A methionine on one of the target's helices lies against two side chains of the starting binder, beside a target strand that pairs with the binder's third strand. The target is a KEOPS complex subunit from Methanomassiliicoccales, and the design is a 92-residue minibinder. Every structure and outcome here is computed, with nothing measured at the bench.

Target: MQASCLLELDMGSEERARTINRSLEMDNGDHARSWVEGPVLKVDCKAEGLMSLLRTIEDLMACLKVAEEITDVED

Starting binder: SNNRARGSFSLEKLPGGQSRLIITFPRRLFTKRNITSLLEHAGPFQSKPGDMIVIRVLPEEEEEEEEEEEEESREFLAQAEREMAKIRKQLQ

The two are predicted to dock like this:
């Protein structure tokens, strides 16, 4: 069964959202797609089942943490 | 501190019969543990093509009240369990 989750993360500014999205695009695979709408980063996650979806989201959250750390250091 | 933003849950039905379960919570609750628990409760709601879980994460706040995060996580997950049970009954 297909499982999907849409994440809508308000990054506080359009500039920050775009910077973070750019970093995420390097790691996006067949299971996730990301884009920006104003200050909100959107990530569409799809997987074959719930456990695969959870793994996809966990991987995304790890990538997101790294992207945010890099963005915050660069000012 | 008692008036801080909390999570919310809503069910949206679209004209085509698809359901969207919308879960909104602050960034401090967007953790691996909370998402795992949340999706285990919410997974059964994706029974039709086009059904979707939408997780909205509010922007990070500058205030430092980190001690309360564990209590808020427990309260949020307890609320999630109750709301998912209600929604499951509505969809049957």
């Amino acid at each position: 069964m297909q499982a999907s989750c849409l994440l809508e993360l308000d990054m506080g500014s359009e500039e920050r959202a775009r910077t973070i999205n750019r970093s995420l695009e390097m790691d996006n695979g067949d299971h996730a797609r990301s884009w920006v709408e104003g200050p909100v980063l959107k990530v569409d996650c799809k997987a074959e089942g719930l456990m695969s979806l959870l793994r996809t989201i966990e991987d995304l959250m790890a990538c997101l943490k790294v992207a945010e750390e890099i963005t915050d250091v660069e000012d | 501190s008692n008036n801080r933003a909390r999570g919310s849950f809503s069910l949206e039905k679209l004209p085509g019969g698809q359901s969207r379960l919308i879960i909104t919570f602050p960034r401090r609750l967007f953790t691996k543990r909370n998402i795992t628990s949340l999706l285990e409760h919410a997974g059964p709601f994706q029974s039709k093509p086009g059904d979707m879980i939408v997780i909205r994460v509010l922007p990070e706040e500058e205030e430092e009240e980190e001690e309360e995060e564990e209590e808020e996580s427990r309260e949020f997950l307890a609320q999630a369990e109750r709301e998912m049970a209600k929604i499951r009954k509505q969809l049957q």

That methionine is target M61. Target residues are labelled as such, and all others belong to the binder.

## Variant 1

F30L, I35L and M52E replace residues touching target L9 and M61, target M61, and target L6, respectively. Given these, the binder is predicted to bind much as the start does. Both leucines reach target M61 and L35 adds target I57, while the other contacts lapse. None is kept.

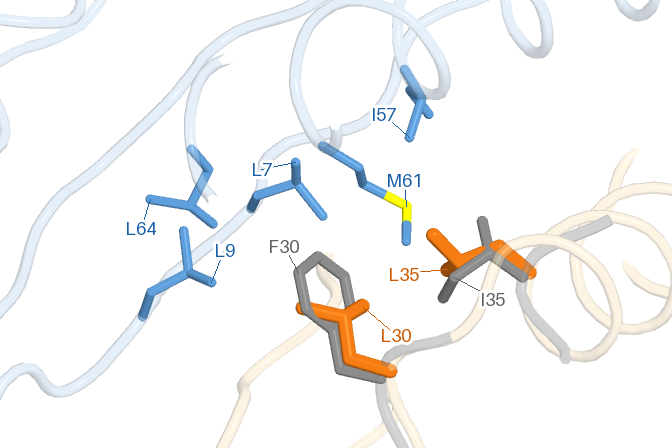
F30L and I35L near target L9, I57 and M61, with old side chains gray, new ones orange and target residues blue. Dashes in these pictures mark polar contacts in a single prediction; the text follows the consensus of the predictions, so the two can differ.

## Variant 2

E40D and R56E alter a glutamate grazing target L50 and L54 and an arginine salt-bridged to target E8. Engineered into the current lead, they greatly loosen predicted binding. D40 has no steady contact, and E56 rests on target L6 near target E8, where repulsion probably replaces attraction.

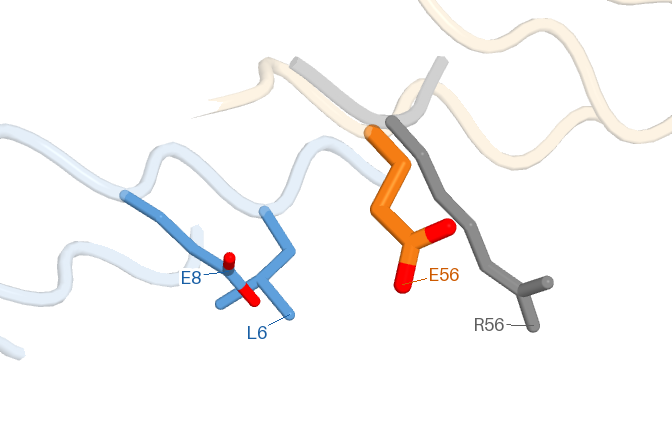
R56E near target L6 and E8, with the old binder laid onto the new pose.

## Variant 3

K32T and Q46G change a lysine against target E58 and a glutamine touching target A3 and the backbone of target S4. With these included, the binder is expected to track the current lead closely. T32 still meets target E58, while G46 only brushes target Q2, so the glutamine seems dispensable. Neither is kept.

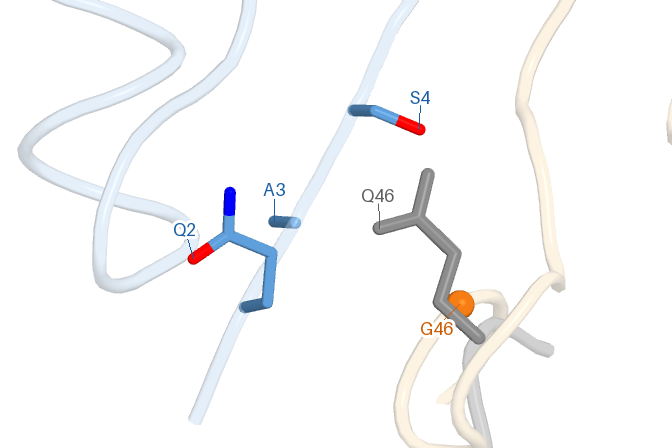
Q46G near target Q2, A3 and S4.

## Variant 4

K32A shortens the first-helix lysine against target E58, and E60T changes a loop residue without steady contact. They leave the modelled hold tighter, and this becomes the current lead. A32 settles against target M61, while T60 stays free. A small nonpolar group may suit the methionine, but neither mutation is isolated.

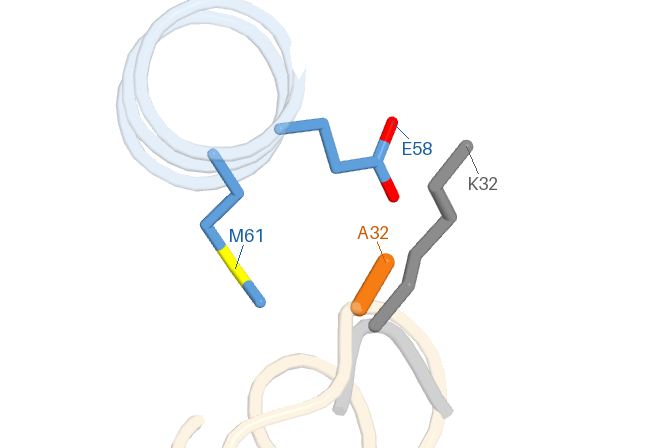
K32A near target E58 and M61.

## Variant 5

S47A changes a noncontacting loop serine, and P59F a loop proline against target D10. The call: predicted binding is up, and both carry forward. A47 remains free, while F59 spans target D10, M11 and G12. The broader ring plausibly helps by covering this turn, though S47A may contribute.

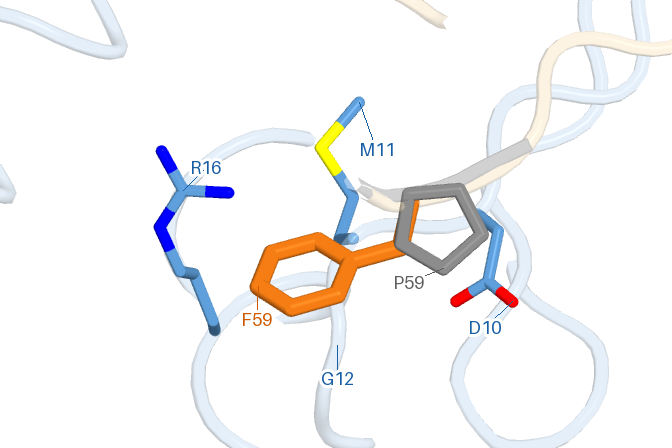
P59F near target D10, M11 and G12.

## Variant 6

R27K alters the loop arginine salt-bridged to target E68, and L39I a first-helix leucine against target L54. Given these, the binder is expected to bind far worse. K27 keeps the bridge and I39 touches target L50 and L54, so the contacts hardly explain the drop. Isoleucine's branching near the backbone may fit this helix poorly.

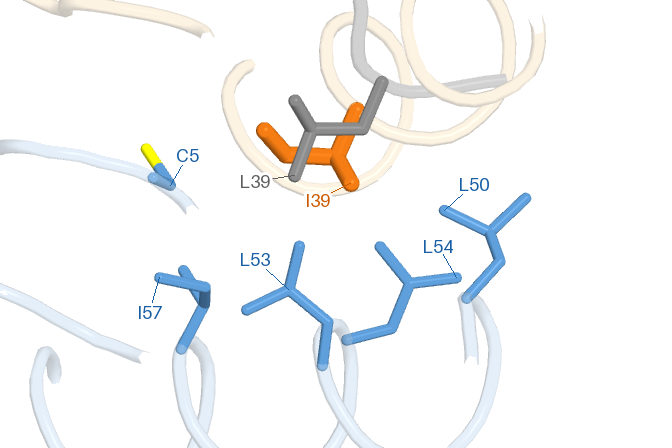
L39I near target L50, L53, L54 and I57.

## Variant 7

F30L shrinks the loop residue against target L9 and M61, and R56G removes the side chain paired with target E8. Built into the current lead, they sharply weaken computed binding. L30 retains only target M61, and the salt bridge disappears. Since variant 1 tolerates F30L, suspicion falls on glycine, which also tends to destabilize strands.

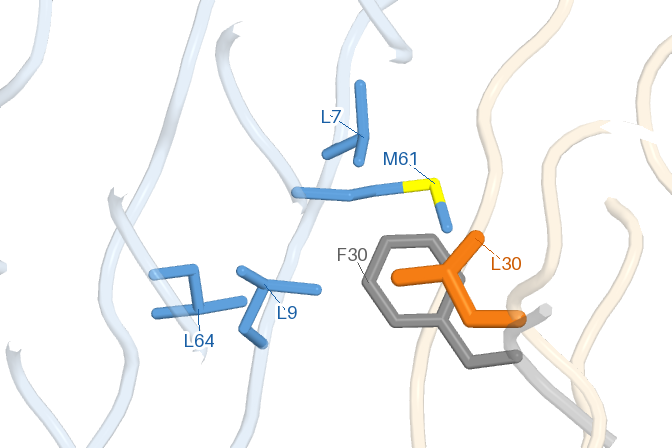
F30L near target L7, L9, M61 and L64.

## Variant 8

I35V trims a helix residue now against target I57, and Q46A a glutamine hydrogen-bonded to target S4. With both included, predicted binding stays close to that of the current lead, which stands. V35 meets target M61, and I53 gains a backbone hydrogen bond to target S4, perhaps offsetting the glutamine's.

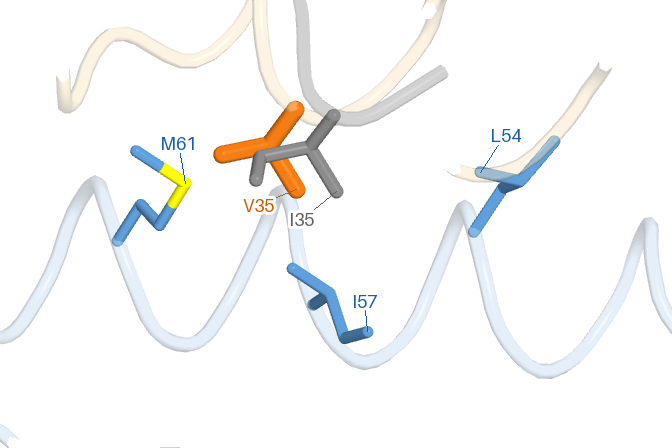
I35V near target L54, I57 and M61.

## Variant 9

I35W enlarges the residue against target I57. V57F enlarges a strand valine that touches target L9 and pairs with the backbone of target E8 and D10. They leave the predicted hold far looser. No reliable pose emerges, so crowding by either ring is only a guess.

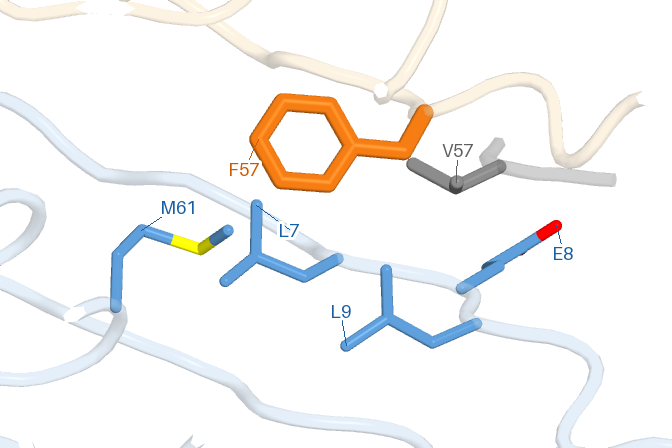
V57F near target L7, E8, L9 and M61.

## Variant 10

R33E and G43F change noncontacting helix positions, and F59N replaces the ring over target D10, M11 and G12. The call: predicted binding is about flat, and none is kept. N59 holds only target D10, while F43 reaches target A3 and L50, so a loss and a gain may cancel.

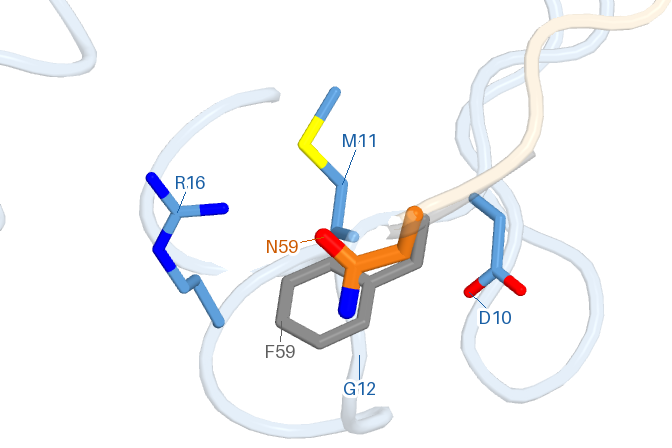
F59N near target D10, M11 and G12.

## Variant 11

E65T, in a loop, and I87L, in the second helix, change residues without steady target contact. Given these, the binder is predicted to bind better, and both join the current lead. Neither new residue engages the target, so contacts do not explain the gain.

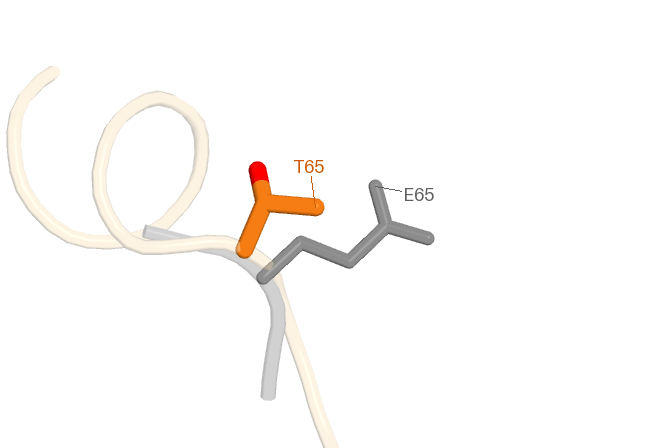
E65T, with no target residue close enough to draw.

## Variant 12

F30I replaces the ring against target L9 and M61, and R56Y the arginine bridging to target E8. Introduced into the current lead, they greatly loosen modelled binding. The pose is too uncertain to read. Losing the positive charge would fit variants 2 and 7, although F30I may also hurt.

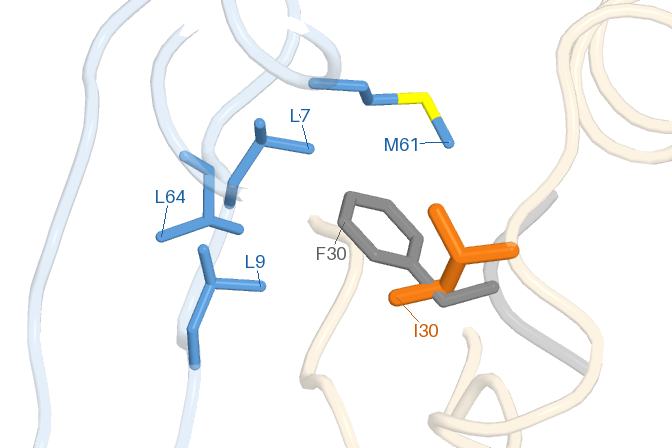
F30I near target L9 and M61, with the variant laid onto the earlier design's pose.

## Variant 13

F30L, E40D and F59R change residues touching target L9 and M61, grazing target L50, and covering target D10 through G12, respectively. With these included, the binder is expected to underperform the current lead. L30 loses target L9 and D40 sits free. R59 keeps the coverage and hydrogen-bonds to the backbone of target M11, but nearby target R16 may repel it.

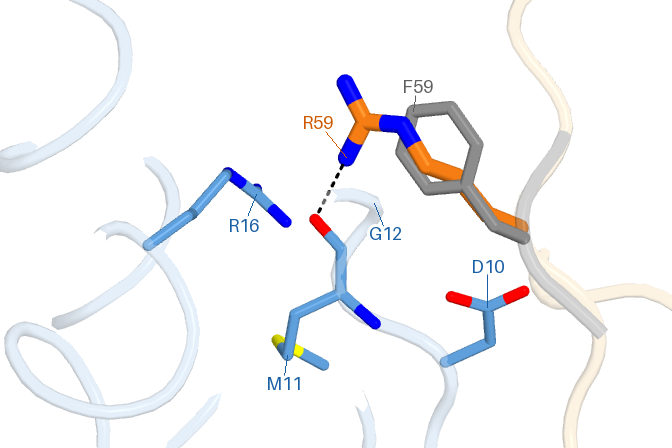
F59R near target D10, M11, G12 and R16.

## Variant 14

I35Q and V57S put polar groups in place of side chains against target I57 and L9, respectively. They leave the computed hold much looser. Q35 meets target M61, and S57 keeps the valine's contacts, but T36 slips off target L54 and I55 off target C5. Burying polar groups against these greasy residues is probably costly.

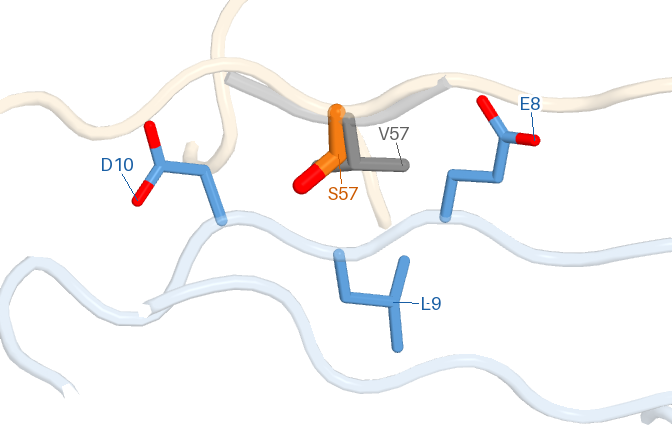
V57S near target E8, L9 and D10.

## Variant 15

I53W and V57Y enlarge strand residues against target C5 and L9, respectively. The call: predicted binding is far down. W53 stays paired, but Y57 loses the backbone hydrogen bond to target D10, and F59 leaves target D10 through G12. Bulk at position 57 may pry this end open, consistent with variant 9.

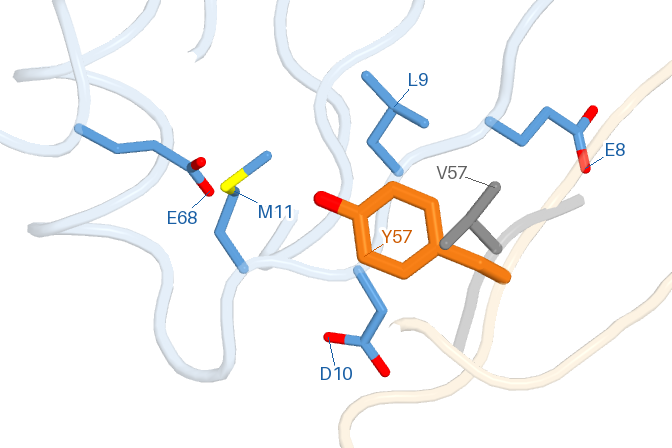
V57Y near target E8, L9, D10 and M11.

## Variant 16

L39F changes the leucine against target L54, H41L a noncontacting helix residue, and Q46A the glutamine bonded to target S4. Given these, the binder is predicted to bind better, and all three carry forward. F39 spreads across target L50, L53, L54 and I57, and T36 gains a hydrogen bond to target E58. L41 stays free and A46 makes only glancing contact, so filling this hydrophobic patch is the likeliest cause.

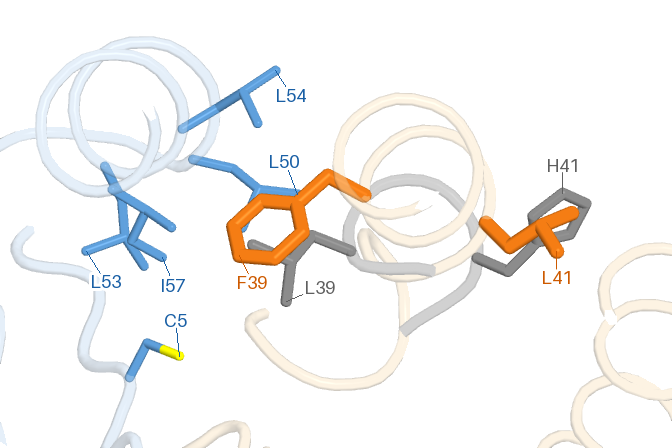
L39F and H41L, with target L50, L53, L54 and I57.

## Variant 17

F39L reverts the ring on that patch, and L58N changes a strand residue grazing target D10. Placed in the current lead, they loosen predicted binding. L39 reaches only target L53 and L54, while N58 still grazes target D10. This supports a role for the ring, though asparagine may also weaken the strand.

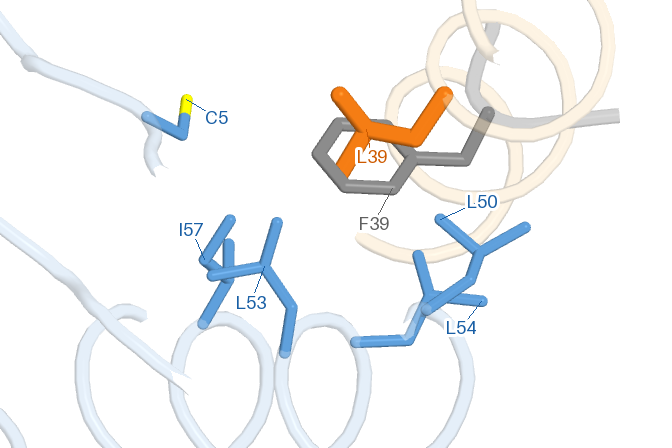
F39L near target L50, L53, L54 and I57.

## Variant 18

F39S removes the same ring, and M52T changes a strand residue against target S4. With both included, the binder is predicted to fall far behind the current lead. The pose shifts, S39 touches only target L50, and T52 has no steady contact. Serine is probably too small and polar for the patch.

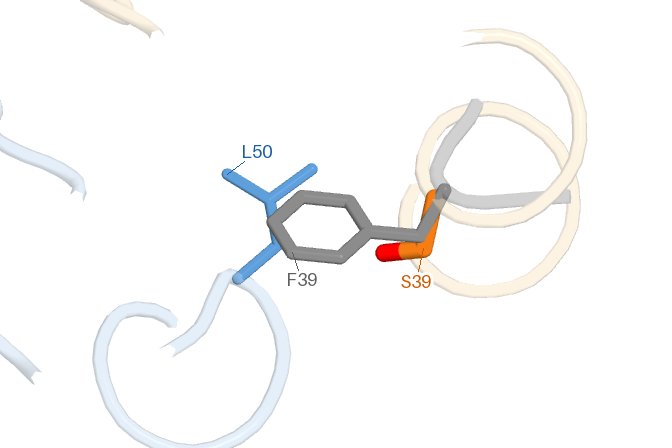
F39S near target L50, with the old binder laid onto the new pose.

## What the predictions favor

The best design is variant 16, predicted to bind far better than the start. It carries K32A, L39F, H41L, Q46A, S47A, P59F, E60T, E65T and I87L.

Final binder: SNNRARGSFSLEKLPGGQSRLIITFPRRLFTARNITSLFELAGPFAAKPGDMIVIRVLFTEEEETEEEEEEESREFLAQAEREMAKLRKQLQ

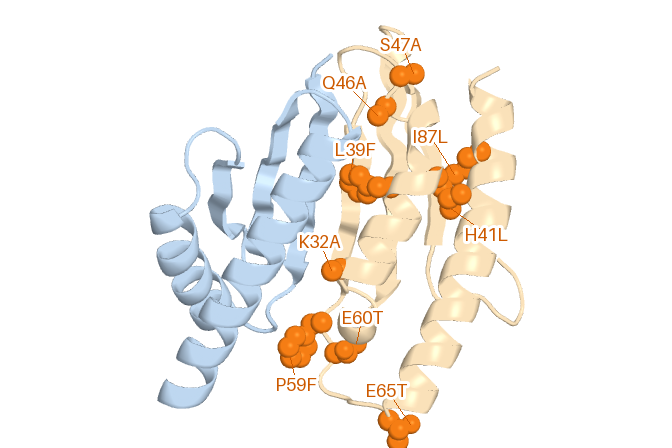
The final complex, with the target pale blue, the binder pale orange and side chains that differ from the start as orange spheres.

The predictions favor a strand whose I53, I55 and V57 pair with the backbone of target S4 through D10, with compact hydrophobic side chains against target C5, L7 and L9. Arginine at 56 complements target E8, and R27 pairs with target E68. On the helical face, they favor phenylalanine at 39 over target L50, L53, L54 and I57, and medium to large nonpolar residues such as F30 and I35 around target M61. An uncharged ring at 59 appears to suit target D10 through G12.

Because every variant combines mutations, the cautions are inferences: avoid losing the positive charge at 56, aromatic or polar residues at 57, small or beta-branched residues at 39, and positive charge at 59 near target R16.